Designing a minibinder against the glycine-tRNA ligase beta subunit

The target is the glycine-tRNA ligase beta subunit from Pseudomonadota, possibly a single domain of it: MTRTGATHPLDFDRRLKAVARFRQMQTAASLAGANKRIRNILRRAEQDVPLQVDDALFEHQAEKDLAAALVRTSTAVWPLVERSDYTRALKQLAQLSEPVDRFFEDVLVMAEDQDQRSNRLALLNQLANLFLAIADISHLKPRRLTHES

The starting binder: NELDEIKKEFEELADIVENSKDVKEIVRALNRGIILYDILKQHEVLTKKERKKYRKIFAKRAKELAEEAAKKNPYFALDMEIMQDLWESDDEDD

Modelled complex:
């Protein structure tokens, strides 16, 4: 028999770890794509971007969800960065991937209405600043965070 | 496995982008496609030839939507131009 008791539990454990690692890679790819897209949007918009997001202007649940996730993630991430706990900081940042994906699927950033457009750009600008601060500090790629070469 | 499922979904998105006439459906596929493409590229699931093929499909459709909207909805057209730039900029794999 090619199956032993050790082989069985080891194979099951490897599958569980592979799924978890895959989810981590999927969120990292999503955030990297989002960051690139956000930078292009902000550059191409050629308008002043407000510093503050106005919750009263939200029209989509995806806007509300992203704004809430951004506040929660920023609150959790900055203390971790100050302690140089980049592994946990990146883990917290990864929680943004799903709200960001839904935002881009459901929301048109370049709305015709100027107040709506400016508010959506402000939200994206806050997200871009968070990505930039962490990426600059970390220098580490996801592969280096999960494996010693 | 999960990468095979992601590749299958991505191929379905590419078909929607190339063949659908429903603008909302196309835009959703363009957005979702960026995410899945980056995953497939990072895990080296797509060959260099496949990456070039799909970038061309997605960029072409974003360009078409931008051109169709240019006078009627210039902000949507700008959003689609940004989408086109995203798909074309991945031509720089170096």

All structures and binding effects described here are computed predictions, not measurements.

Round 1. With the starting binder as the baseline, what follows from the replacements L3->F in helix 1, Y75->F and D79->F in helix 4, and D91->E in a loop?

Result: A large predicted loss, with no reliable placement of the binder. In the baseline, binder Y75 rests against target M110 and hydrogen-bonds to target R117. Phenylalanine lacks the hydroxyl for that bond, which may matter, although the other replacements could share the blame.

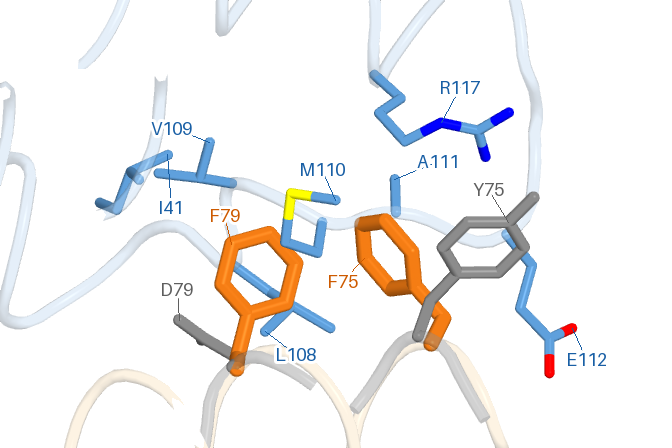
Y75->F and D79->F overlaid on the earlier pose near target L108, M110 and R117, with old side chains gray, new ones orange and target residues blue. In every panel, a dashed line is a polar contact in that particular model; only those that persist from model to model count as bonds in the text.

Round 2. How does the binder fare with N31->Y in helix 2, N73->Y in a loop, and Y75->D and L78->Y in helix 4?

Result: It comes out far behind in the prediction, and its pose is uncertain. Binder N31 normally hydrogen-bonds to target R37 and the backbone of target F104, an arrangement a bulky ring may disturb. Aspartate at binder position 75 also removes the ring that lay against target M110.

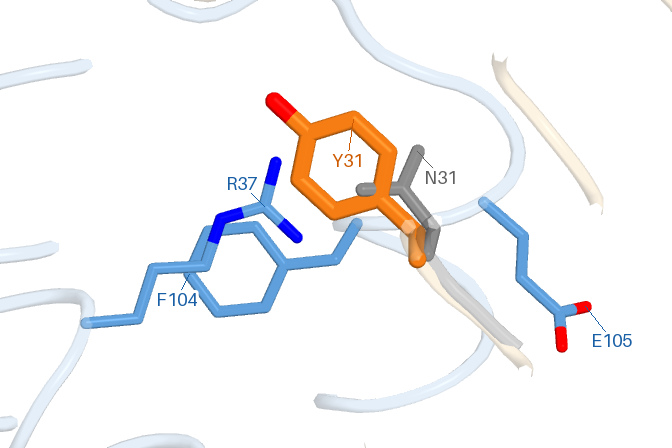
N31->Y overlaid on the earlier pose, beside target R37, F104 and E105.

Round 3. What if the binder takes E2->R in helix 1 with N31->E, R32->G and I39->V in helix 2?

Result: Predicted binding is much weaker, and no dependable pose emerges. Glutamate cannot donate a hydrogen bond to the backbone of target F104 as asparagine can. Glycine next door may also loosen the binder's helix.

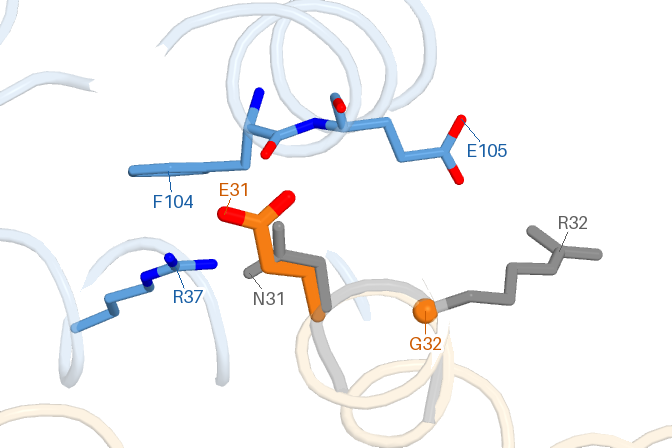
N31->E and R32->G overlaid on the earlier pose, with target R37, F104 and E105.

Round 4. What is the effect of binder L3->V in helix 1, I39->N in helix 2, and I82->Q and D85->L in helix 4?

Result: The set is predicted to destabilize the complex, leaving the new contacts uncertain. Binder I82 lay against target I41 and R44, while binder D85 formed a salt bridge with that arginine. Making the first polar and the second nonpolar plausibly mismatches both. The starting design remains the baseline.

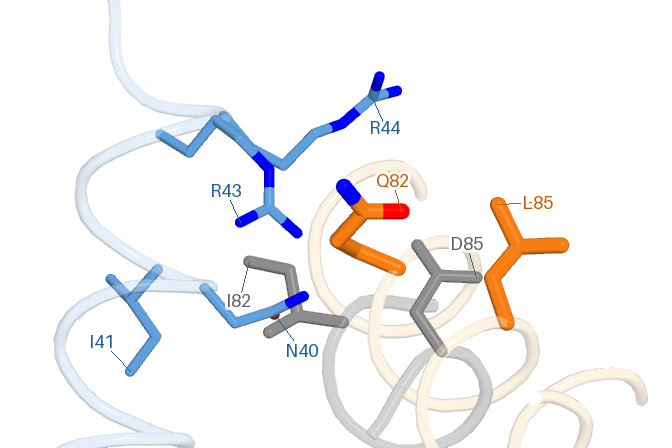
I82->Q and D85->L near target N40, I41, R43 and R44.

Round 5. What comes of binder I35->H in helix 2 together with D79->Y in helix 4?

Result: A large predicted gain, and this becomes the baseline. Binder H35 stays against target D101 and adds a hydrogen bond to it. Binder Y79 keeps the aspartate's contacts with target L108 and M110, reaches target V109 and hydrogen-bonds to target R37. A ring probably suits this nonpolar loop better than a charge does, but neither replacement is tested alone. Elsewhere, binder R28 meets target E105, and binder S89 loses its hydrogen bond to target K36.

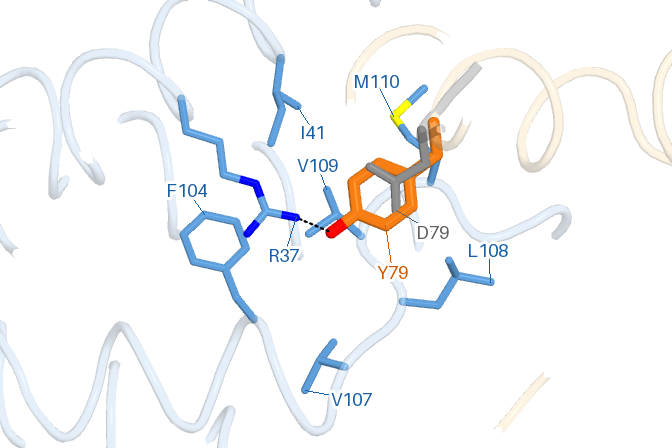
D79->Y among target R37, L108, V109 and M110.

Round 6. Where does the binder stand after I6->Y in helix 1, N31->Q in helix 2, and L78->V and L86->A in helix 4?

Result: Far behind in the prediction, without a trustworthy pose. Glutamine keeps the amide of binder N31, but its extra length may misplace the hydrogen bonds. Shortening the binder's leucines could also reduce their contact with target R44 and R37.

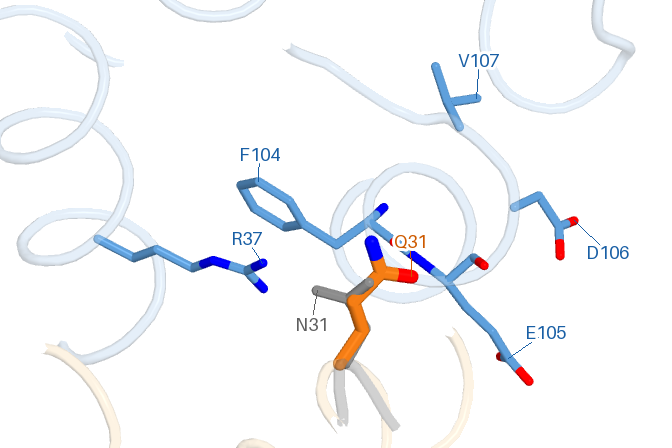
N31->Q overlaid on the earlier pose, near target R37 and F104.

Round 7. What happens with the neighboring replacements Q42->E and H43->F in the binder's helix 2?

Result: Predicted binding is weaker. Binder Q42 touched target Q26 and hydrogen-bonded to the backbone of target M25, whereas E42 lies against target A29. Binder F43 keeps the histidine's contacts with target F22 and Q26 and adds M25. The lost hydrogen bond may outweigh this added contact, though binder R32 and Y79 also lose touch with target E105 and V109, respectively.

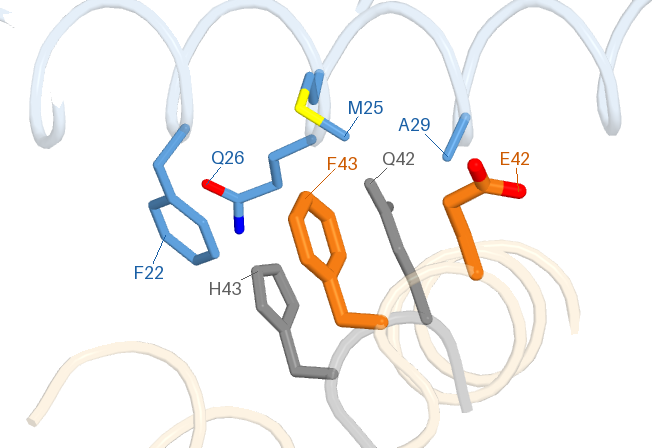
H43->F and Q42->E with target F22, M25, Q26 and A29.

Round 8. How do binder I6->K in helix 1 and K24->E, I34->L and H43->F in helix 2 affect the complex?

Result: They are predicted to stabilize it, and all are carried forward. Binder F43 again spans target F22, M25 and Q26, a largely nonpolar patch that plausibly suits its ring. Binder L34 meets target R37 as isoleucine did, K6 grazes target Q26, and E24 makes no lasting contact. Binder R32 gains a salt bridge to target D101, while H35 loses its hydrogen bond there and other polar contacts shift. No single replacement can be credited.

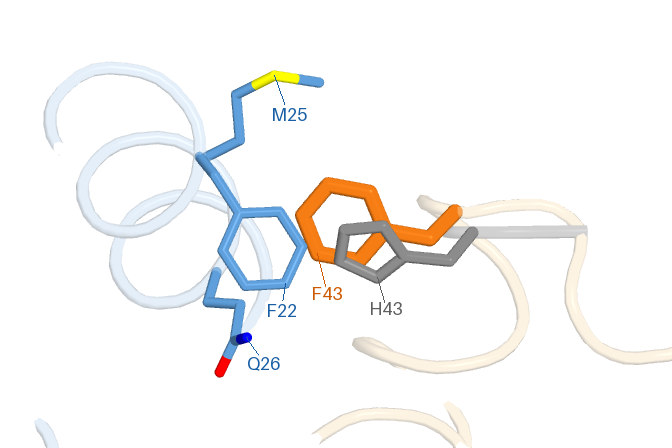
H43->F beside target F22, M25 and Q26.

Round 9. What follows from binder D38->N in helix 2, N73->D in a loop, and L78->M and Y79->G in helix 4?

Result: The combination is predicted to be very damaging. Binder Y79 covered target I41, L108 and M110, but glycine only brushes M110, probably leaving a gap. Binder D73 puts a negative charge close to target E112, and binder position 78 trades target R44 for M110.

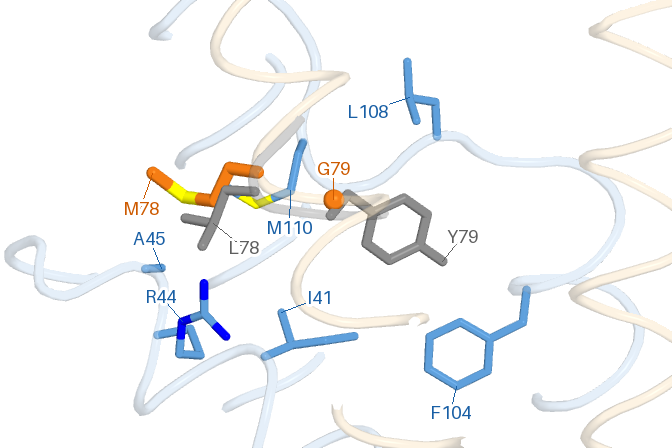
Y79->G and L78->M near target I41, R44, L108 and M110.

Round 10. How does the binder respond to V17->A in helix 1 and Q42->E in helix 2?

Result: The pair is predicted to be tolerated, with essentially no change, so the baseline stays. Binder position 17 has no steady target contact, and position 42 rests on target A29 either way. Binder Q42 already lost its backbone hydrogen bond in round 8, which may explain why glutamate appears to cost little here.

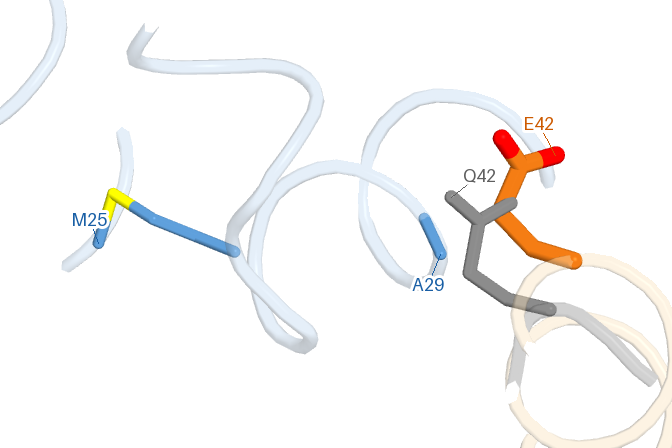
Q42->E beside target M25 and A29.

Round 11. What if the binder's helix 2 takes R28->E and I39->K?

Result: Predicted binding is far weaker. Binder R28 lay against target E105, so glutamate there brings like charges together. Binder K39 only skims target Q26, where isoleucine made fuller contact. Binder R32 also moves its salt bridge from target D101 to E105. Repulsion and poorer packing may both contribute.

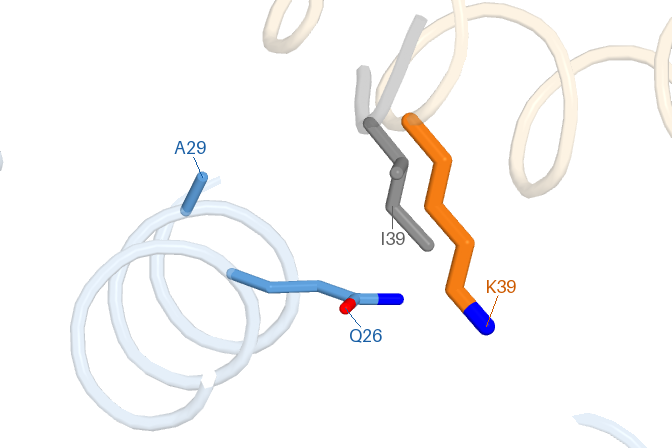
I39->K beside target Q26 and A29.

Round 12. What is the effect of binder D38->Q in helix 2 with F76->V in helix 4?

Result: A predicted loss. Binder F76 sat against target L108, which the smaller valine hardly reaches. Binder Q38 contacts target G33 more fully than aspartate did, so the missing ring seems the likelier cause.

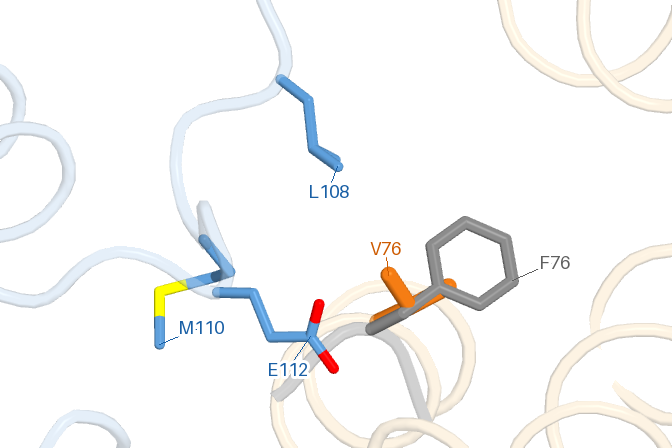
F76->V near target L108, M110 and E112.

Round 13. What comes of binder D38->N and Q42->E in helix 2, E64->K in helix 3, and W87->F in helix 4?

Result: The design comes out ahead in the prediction and becomes the baseline. Local contacts do not explain why: binder position 38 still grazes target A29 and G33, position 42 still rests on A29, and positions 64 and 87 have no steady partner. Salt bridges appear elsewhere, from binder E2 to target R23 and from binder R28 to target E105 and D106, so the benefit may be indirect.

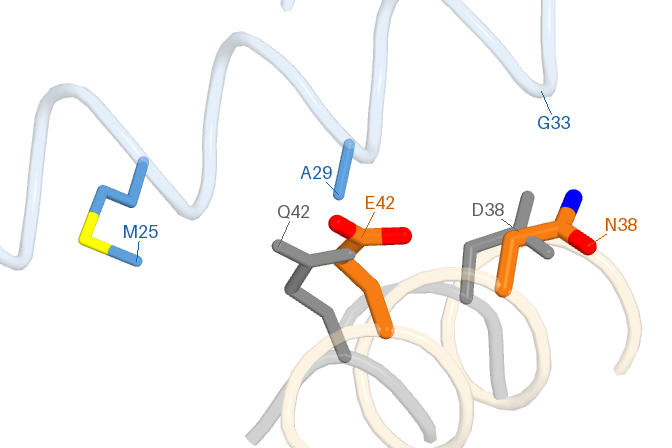
Q42->E and D38->N with target M25, A29 and G33.

Round 14. How does the binder fare with P74->Y and L78->Y in helix 4?

Result: The pair is predicted to destabilize the complex greatly. Binder Y78 keeps the leucine's contact with target R44, reaches target M110, and hydrogen-bonds to target E46 and the R44 backbone. Binder Y74, like the proline, makes only glancing contact. However, binder E81 loses its salt bridge to target R44. That loss, or removing proline from the start of the helix, may outweigh the additions.

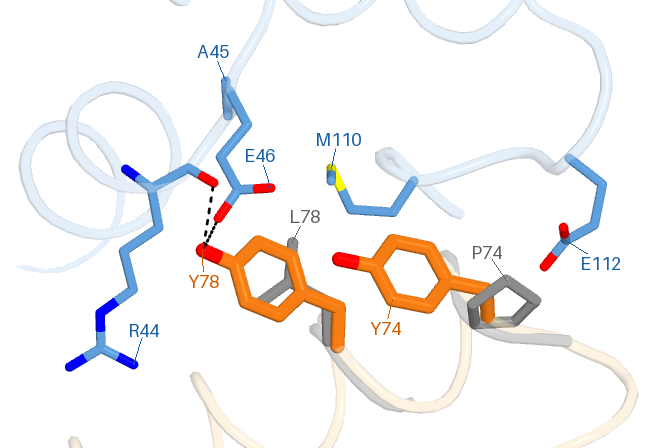
L78->Y and P74->Y near target R44, E46, M110 and E112.

Round 15. What happens with binder K6->R in helix 1 and L86->F in helix 4?

Result: The design falls behind in the prediction. Binder R6 gains a hydrogen bond to target Q26, but F86 loses the leucine's contacts with target K36, R37 and N40. The rigid ring probably fits poorly where the branched side chain nestled.

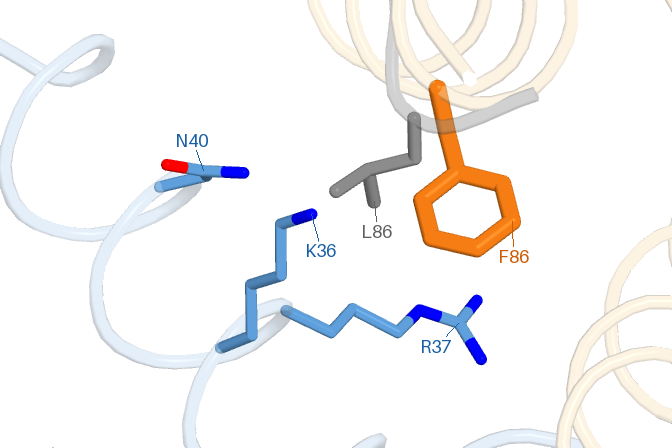
L86->F with target K36, R37 and N40.

Round 16. Where does the binder stand after I39->Y in helix 2 and L78->Y, M83->A and L86->I in helix 4?

Result: It suffers a large predicted loss and cannot be placed reliably. Binder L78 lay against target R44, and L86 against target K36, R37 and N40, while binder I39 and M83 made only light contact. Altering the leucines is a plausible cause, consistent with rounds 14 and 15.

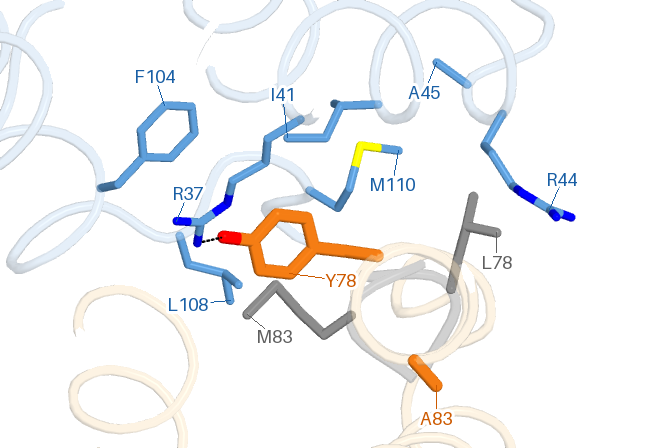
L78->Y and M83->A near target R37, I41, R44 and M110.

Round 17. What follows from binder K6->T in helix 1, N31->Y in helix 2, N73->H in a loop, and L78->K in helix 4?

Result: These replacements are predicted to be highly damaging. Binder Y31 still hydrogen-bonds to target R37, but no longer to the backbone of target F104. Binder R28 and R32 lose their salt bridges, perhaps displaced by the ring. A new salt bridge from binder K78 to target E46 apparently does not compensate.

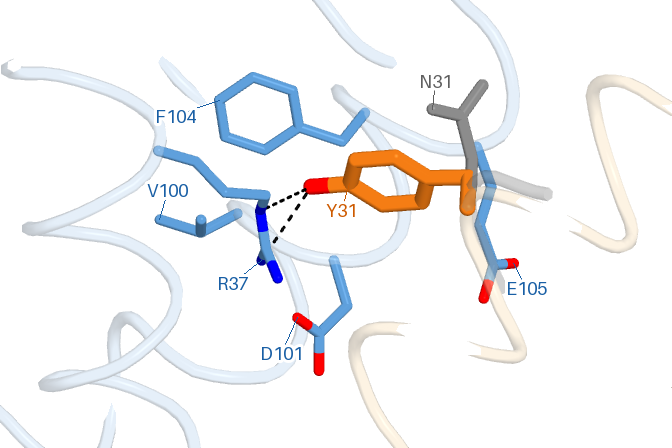
N31->Y among target R37, D101, F104 and E105.

The best design is that of round 13, far ahead of the start in the prediction. It carries I35->H and D79->Y from round 5; I6->K, K24->E, I34->L and H43->F from round 8; and D38->N, Q42->E, E64->K and W87->F.

Its sequence: NELDEKKKEFEELADIVENSKDVEEIVRALNRGLHLYNILKEFEVLTKKERKKYRKIFAKRAKKLAEEAAKKNPYFALYMEIMQDLFESDDEDD

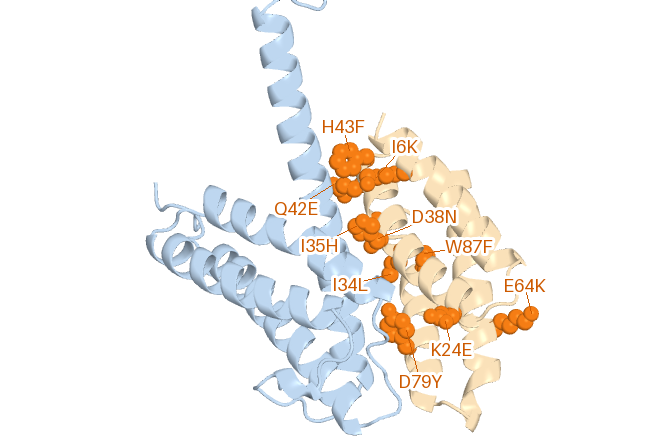
The final complex, with the target pale blue, the binder pale orange and side chains that differ from the start as orange spheres.

The predictions favor an interface carried by binder helices 2 and 4, though individual preferences are inferred from grouped replacements. In helix 2, they favor a compact asparagine at 31 for target R37 and the F104 backbone, and arginines at 28 and 32 facing target D101, E105 and D106. Histidine at 35 sits by target D101, and phenylalanine at 43 covers target F22 and M25.

In helix 4, they favor aromatic side chains at 75, 76 and 79 against the target loop bearing L108 and M110, with tyrosine at 75 reaching target R117. Aliphatic binder L78 and I82 and acidic E81 and D85 surround target R44, while binder L86 fits against target K36, R37 and N40. The predictions argue against replacing binder N31, shrinking those aromatics, putting rings at 78 or 86, or adding negative charge beside target E105 or E112.